Scientist: How does a binder satisfy the backbone of an exposed strand while also covering the hydrophobic side chains and scattered charges on the helices around it? That is the problem posed by this site on a TPM domain-containing protein from Bacteroidales.

The target sequence is: MKANFNSSDLSRYIHSKVDEWTEALLFACKEACIKMVARARQSGMYQDQTGALRSSIGYVLYHNGVEVSSSFESTGGEKGDEGAQTGLALARKKADEAGNKTIVAIVVAGMDYALYMESKGRDVLTGSTKQFADDLKEGMDEAICPTTYQ

The starting design, a 78-residue minibinder, is: QSKKKKKLKKLLEKEDDEEFDFLDLGDIEMEEEEDEEGEVFIVPITDEFEDEEEMKLFLMAPEKLKKKLKKKKKKKLQ

Folding the sequences together gives this model.
């Protein structure tokens, strides 16, 4: 008699497990983005008298070319809503330029000339590639906690 | 529950803890840009497998997949 297990069952299991890894990666990316945005918004390294610059800090997260998560919220101030719209527009522009990839995570601080002069050219996002990578790894560890079932 | 599913689960637990995770595939590029429009941090992640055999290697023997991907990188550079 042939075995109860076949290549069709293995293929379906393999694809299911890869999908689980992809979803865990999406979760970890979102958490890392949220942490990076929070760090940048709390930074004292720049001036933000109108609220526009802080409000322009946010992220988008794309999966197979489709936006699955984003966060741009005004912090208040005279130009908070304008800042949030500027940041969101920039993030979506960059996501479109990145093309269809499995996952694209984008964190921005949206600046035009007026916002640039307000910040006086200071680094807003801090450029913490290593910190983002560490947060991503930590988030993956949390998302991949094995579930044993029998 | 099939014996192969138990074997796969055991391998995944081992690989996650000790030698290999998805981030070590080298397909995660982190880019920083600054221009007139603002500062941008971009993380494009490509986890496309060429076929099911690569998916199977990722789940069952990720060190073999790592070697295979290094070979493909060398070929592209020729």
């Amino acid at each position: 008699m042939k075995a109860n297990f076949n290549s069709s069952d293995l293929s379906r299991y393999i694809h299911s497990k890869v999908d689980e890894w992809t979803e865990a990666l999406l979760f970890a990316c979102k958490e890392a983005c949220i942490k990076m945005v929070a760090r940048a918004r709390q930074s004292g390294m720049y001036q933000d008298q109108t609220g526009a610059l802080r409000s322009s800090i946010g992220y988008v997260l794309y999966h197979n070319g489709v936006e699955v998560s984003s966060s741009f919220e005004s912090t208040g101030g005279e130009k908070g809503d304008e800042g949030a719209q500027t940041g969101l527009a920039l993030a979506r522009k960059k996501a479109d330029e990145a093309g269809n990839k499995t996952i694209v995570a984008i964190v921005v601080a949206g600046m035009d000339y007026a916002l640039y002069m307000e910040s006086k050219g200071r680094d807003v996002l801090t450029g913490s590639t290593k910190q983002f990578a560490d947060d991503l790894k930590e988030g993956m560890d949390e998302a991949i906690c094995p579930t044993t079932y029998q | 529950q099939s014996k192969k599913k138990k074997k796969l689960k055991k391998l995944l637990e081992k690989e996650d803890d000790e030698e290999f995770d998805f981030l070590d595939l080298g397909d995660i590029e982190m880019e920083e840009e600054e221009d007139e429009e603002g500062e941008v941090f971009i993380v494009p992640i490509t986890d496309e497998f060429e076929d099911e055999e690569e998916m199977k290697l990722f789940l069952m023997a990720p060190e073999k997949l790592k070697k295979k991907l290094k070979k493909k990188k060398k070929k592209k550079l020729q």

Colleague: The structures and outcomes here all come from a model's predictions and are not verified by measurement. At the start, the binder's second strand pairs with the target's backbone at Ile103, Ala105, Val107 and Ala109. A binder loop lies against target Trp21 and Lys137, and the binder's second helix covers target Ile14 and Val18.

Scientist: What does Phe49Thr do, in the binder loop leading to that helix?

Colleague: It ranks worse. Phe49 rests against target Val18, and with threonine the binder cannot be placed reliably. A small polar side chain is presumably a poor substitute for the hydrophobic ring.

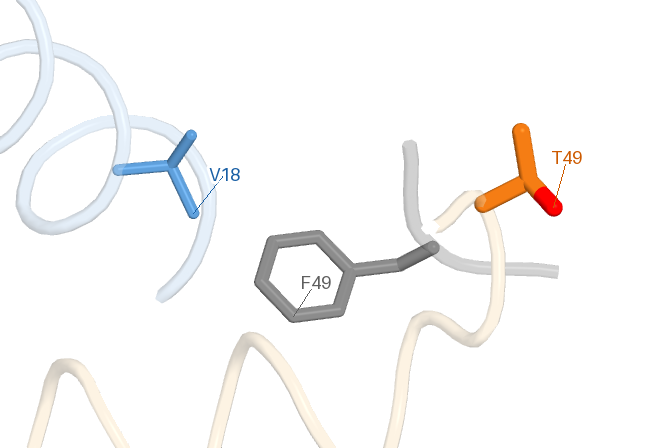
Phe49Thr beside target Val18, with the old side chain gray, the new one orange and the target residue blue. Only one of the repeated predictions is pictured each time, with dashes for its possible hydrogen bonds; the description keeps to bonds found in a majority of the models.

Scientist: And Asp16Glu, in an earlier loop?

Colleague: The ranking is essentially unchanged. Neither acid keeps a contact with the target. Binder Phe22 picks up target Met140, but the starting design remains the baseline.

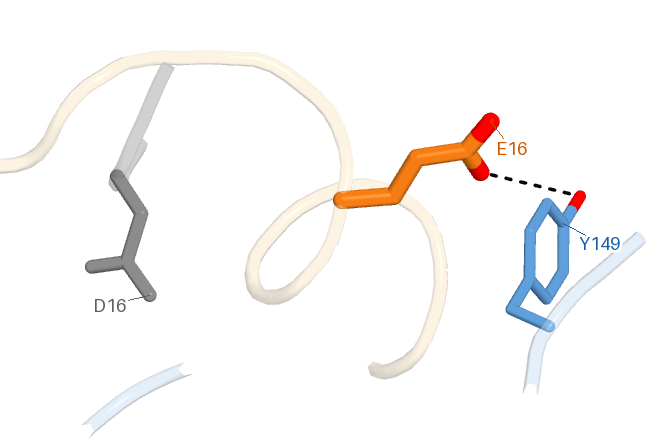
Asp16Glu with target Tyr149, the old binder laid onto the new pose.

Scientist: What about two loop substitutions together, Leu23Lys + Glu37Asp?

Colleague: That variant comes out behind in the prediction. In the baseline, Leu23 touches target Leu136 and Lys137, while Glu37 touches target Leu90, forms a salt bridge with Lys93 and shares a backbone hydrogen bond with Met111. The variant has no dependable placement, so I cannot say which substitution is responsible.

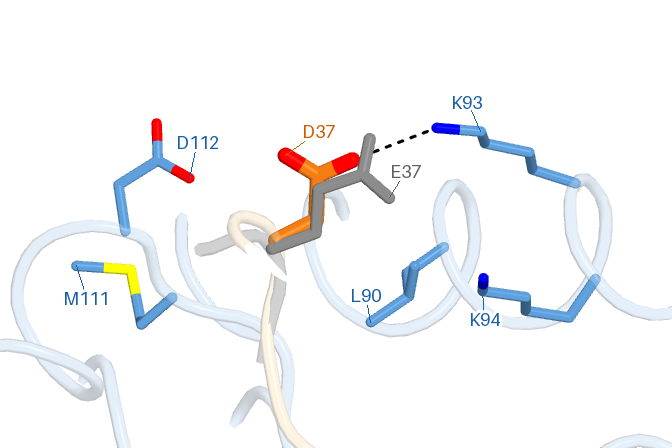
Glu37Asp with target Leu90, Lys93, Lys94 and Met111.

Scientist: How does Pro44Lys + Thr46Asp fare, around the end of the second strand?

Colleague: It ranks better and becomes the baseline. Lys44 keeps proline's contact with target Lys101 and adds Ala98. Asp46 settles against that same lysine, which threonine only grazes, and binder Phe22 gains target Lys137 and Met140. An acid beside a lysine is plausibly favorable, but either substitution could account for the gain.

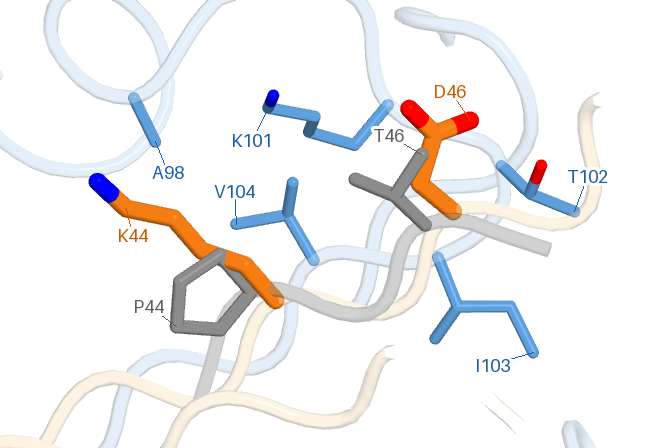
Pro44Lys + Thr46Asp with target Ala98, Lys101 and Thr102.

Scientist: What happens with Val43Leu, in that strand?

Colleague: Predicted affinity holds about level, so valine stays. Leucine preserves the backbone hydrogen bond to target Ala105 and the contact with Phe132, and adds packing against Cys29 and Ala105. The extra contact brings no evident benefit.

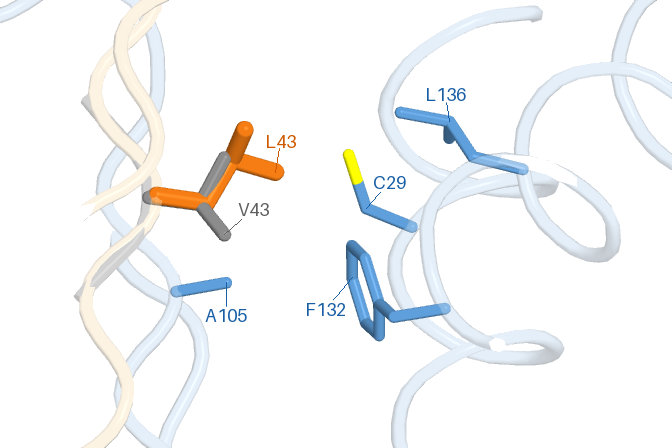
Val43Leu among target Cys29, Ala105, Phe132 and Leu136.

Scientist: And Lys44Gln + Leu59Ser, changing both the strand and the second helix?

Colleague: The predicted effect is positive, and both are carried forward. Gln44 only brushes target Ala98 and Lys101, where lysine packs, and Ser59 retains target Ile14 but gives up Lys17 and Val18. Elsewhere, binder Asp21 gains a salt bridge to target Lys137. That may help, but the local contacts do not explain the gain, and neither substitution can be credited alone.

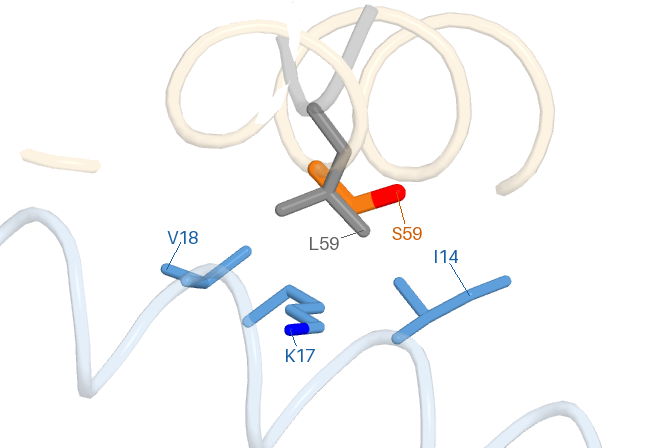
Leu59Ser with target Ile14, Lys17 and Val18.

Scientist: What does Glu37Asp do by itself?

Colleague: It ranks about the same, and is not kept. The shorter acid retains the salt bridge to target Lys93 while losing the Leu90 contact and the Met111 backbone bond. Perhaps charge matters more than reach here.

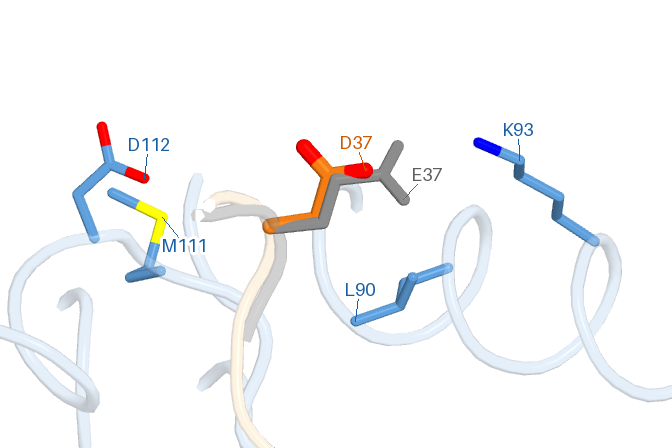
Glu37Asp with target Leu90, Lys93, Met111 and Asp112.

Scientist: How about Phe49Ala?

Colleague: Predicted affinity falls sharply. Alanine hardly reaches target Val18, and the binder's second helix loses contacts with target Ile14 and Cys145. As with threonine, I infer that hydrophobic bulk is missing, and the ring may also help position that helix.

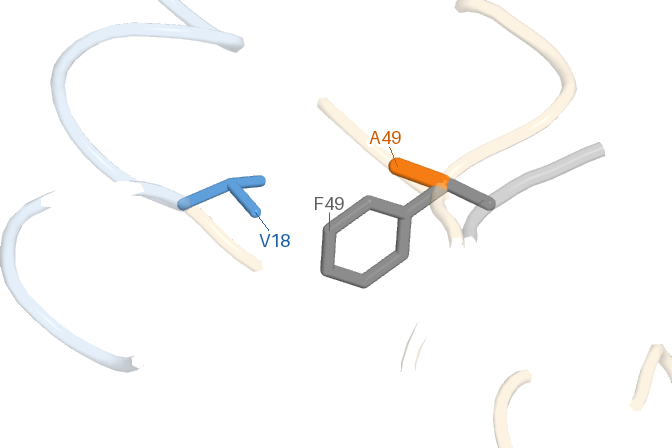
Phe49Ala beside target Val18, the old binder laid onto the new pose.

Scientist: What comes of combining Leu23Lys + Val43Leu?

Colleague: The pair ranks far worse. Leu23 in this baseline touches target Ala133 and Lys137, whereas Lys23 finds no lasting partner. Leu43 again reaches target Cys29, but the binder shifts and its Asp21 salt bridge disappears. Since Val43Leu alone is neutral on the earlier baseline, suspicion falls on placing a positive charge near target Lys137.

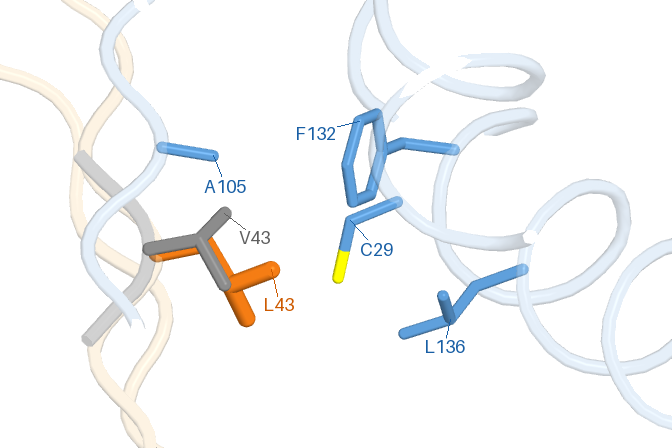
Val43Leu with target Cys29, Ala105, Phe132 and Leu136.

Scientist: And Asp21Gln, in the same loop as Leu23?

Colleague: It is predicted to impair binding severely. Neutral glutamine cannot form aspartate's salt bridge with target Lys137 and holds no other contact. The binder moves, and its second helix loses contacts with target Trp21, Asp141 and Ile144, suggesting that the charge pair helps set the pose.

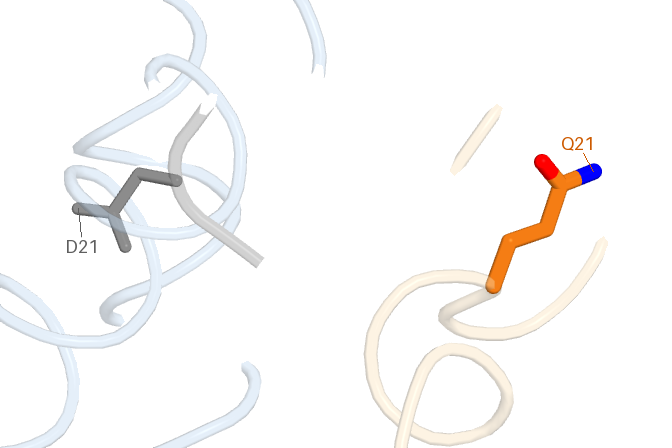
Asp21Gln, the old binder laid onto the new pose, with no target residue close enough to draw.

Scientist: What about Leu23His?

Colleague: That comes out far behind in the prediction. Histidine loses leucine's packing against target Ala133 and Lys137, and the neighboring Asp21 salt bridge goes too. A polar ring probably suits alanine's methyl group and lysine's hydrocarbon stem less well.

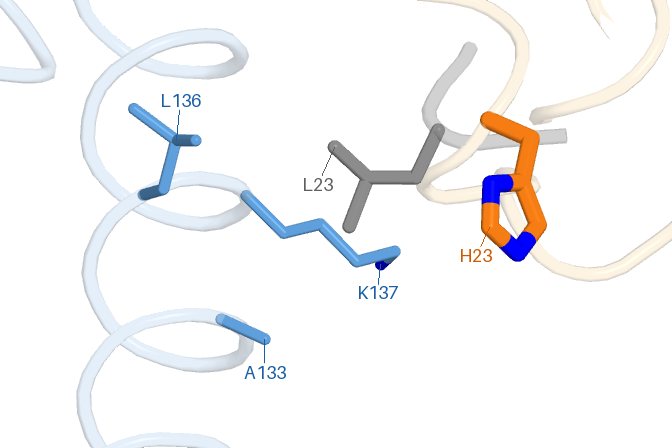
Leu23His with target Ala133, Leu136 and Lys137.

Scientist: How does Ala61Ser fare, in the second helix?

Colleague: The predicted effect is strongly negative. Alanine lies against target Trp21, but serine makes no stable contact, and the pose shifts. Binder Lys56 also loses target Ile14, and binder Phe58 loses target Val18. Burying a hydroxyl without a partner is costly, which may explain so large a response to one added atom.

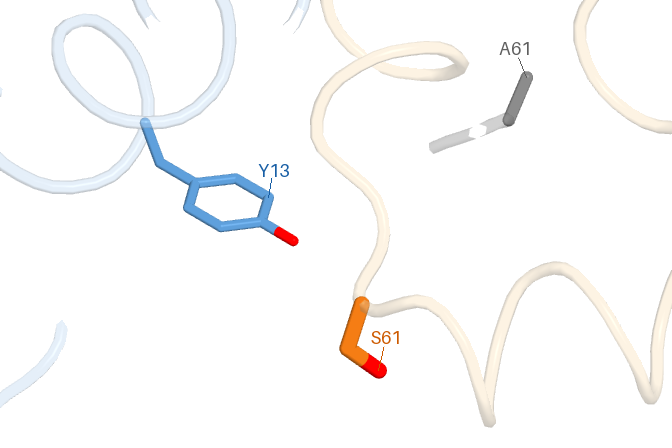
Ala61Ser with target Tyr13, the old binder laid onto the new pose.

Scientist: And Asp47Glu, in the loop after the second strand?

Colleague: Predicted affinity rises, making this the baseline. Both acids hydrogen-bond to target Thr22 and engage Thr102 through packing and a backbone hydrogen bond, so the local contacts offer no explanation. Farther away, binder Pro62 meets target Glu20, and binder Lys66 forms a salt bridge with it. The longer side chain may let the helix settle differently.

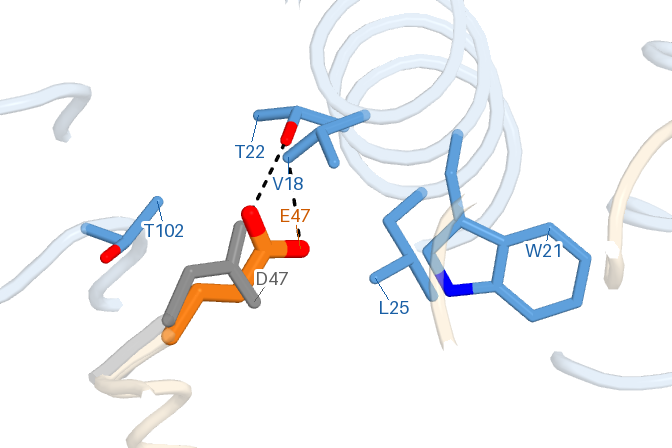
Asp47Glu with target Trp21, Thr22, Leu25 and Thr102.

Scientist: What does Val43Leu do on this baseline?

Colleague: Here it ranks worse. Leucine adds the same packing against target Cys29 and Ala105, but binder Pro62 loses target Glu20, and binder Glu63 loses a salt bridge to target Lys17. The effect of extra bulk seems to depend on the rest of the interface.

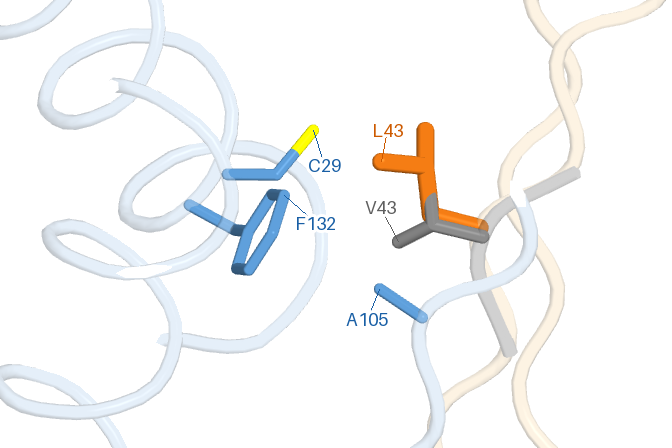
Val43Leu beside target Cys29, Ala105 and Phe132.

Scientist: What is the prediction for Leu23Tyr?

Colleague: The variant comes out behind. Tyrosine does not maintain leucine's contacts with target Ala133 and Lys137. Its ring may be too large or its hydroxyl too polar for that spot.

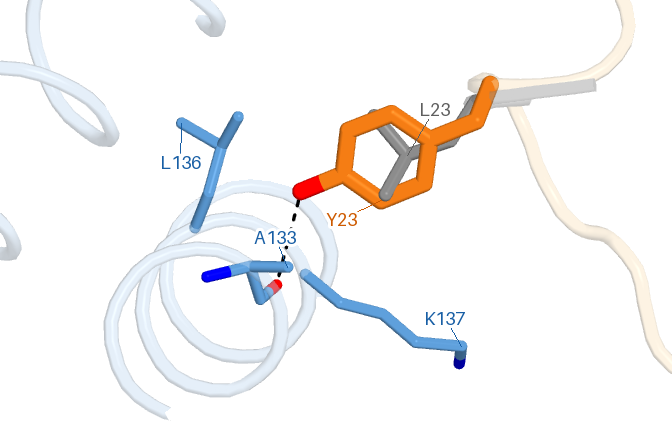
Leu23Tyr with target Ala133, Leu136 and Lys137.

Scientist: And for Phe49Asn?

Colleague: Predicted affinity falls steeply. Asparagine loses target Val18 and the binder shifts, taking its Phe20 and Phe22 off target Trp21 and breaking the Asp21 salt bridge. Together with threonine and alanine, this points to a need for a large hydrophobic side chain.

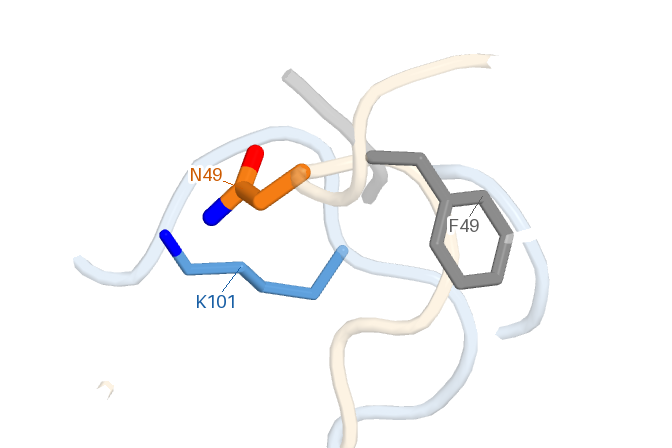
Phe49Asn with target Lys101, the old binder laid onto the new pose.

Scientist: How does Leu23Phe compare with the baseline?

Colleague: Its predicted effect is negative. Phenylalanine keeps target Ala133 and Lys137 and adds Leu136, yet the Asp21 salt bridge is lost, and binder Phe20 and Ala61 leave target Trp21. Hydrophobicity alone appears insufficient, and leucine's shape probably matters too.

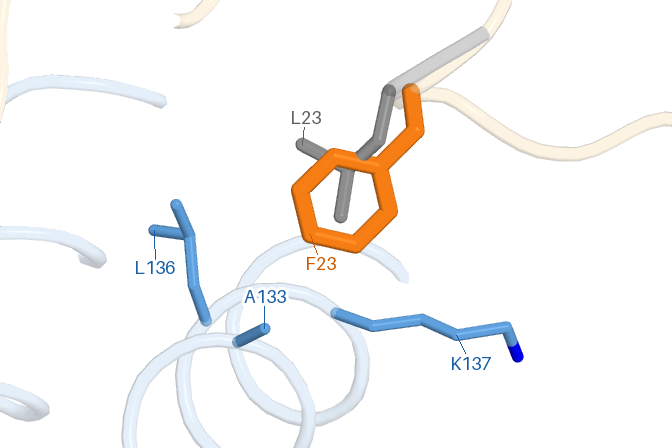
Leu23Phe with target Ala133, Leu136 and Lys137.

Scientist: What about Lys73Arg, far along the second helix?

Colleague: It is predicted to improve binding, and is kept. Lysine hydrogen-bonds to the backbone of target Cys145 and Pro146. Arginine keeps the bond and packing at Cys145, drops the Pro146 bond and lies against Thr147. Its broad guanidinium group may cover this loop better, though new hydrogen bonds from binder Glu32 and Glu34 to target Thr129 and Tyr116, respectively, could contribute.

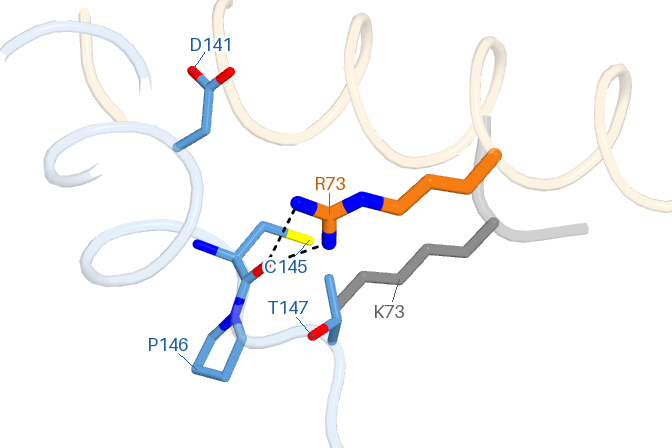
Lys73Arg with target Asp141, Cys145, Pro146 and Thr147.

Scientist: Which design is best overall?

Colleague: That one, carrying Pro44Gln + Thr46Asp + Asp47Glu + Leu59Ser + Lys73Arg. It ranks far better than the start, and its interface is predicted with confidence.

Its sequence is: QSKKKKKLKKLLEKEDDEEFDFLDLGDIEMEEEEDEEGEVFIVQIDEEFEDEEEMKLFSMAPEKLKKKLKKKRKKKLQ

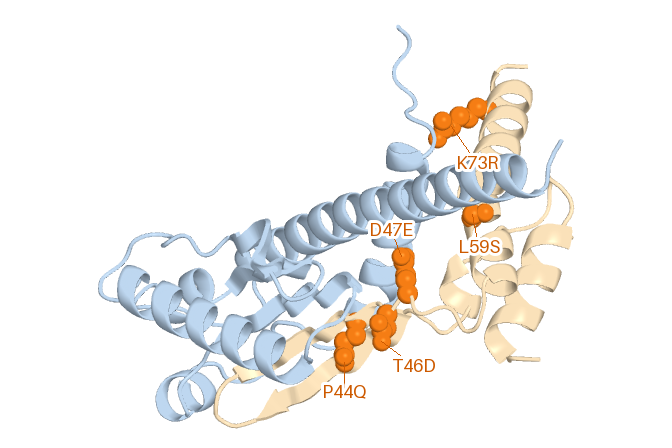
The whole final complex, target pale blue and binder pale orange, with side chains that differ from the start as orange spheres.

Scientist: So what does this target want from a binder?

Colleague: The predictions favor a paired strand with closely fitted hydrophobic groups around it. Binder Glu39, Phe41, Val43 and Ile45 supply the backbone pairing, though only position 43 is varied, and there leucine offers no advantage over valine. Around the strand, they favor a large hydrophobic residue at 49 against target Val18, leucine at 23 against target Ala133 and Lys137, and small, nonpolar alanine at 61 against target Trp21.

Among charged residues, they favor an acid at binder position 21 for target Lys137, glutamate at 47 by target Thr22 and Thr102, and arginine at 73 by target Cys145. Either acid serves at 37, while Gln44, Asp46 and Ser59 are supported only as parts of paired substitutions. The changes to avoid, according to the predictions, are shrinking Phe49, neutralizing Asp21, adding a hydroxyl at 61, and putting a ring or, probably, a positive charge at 23.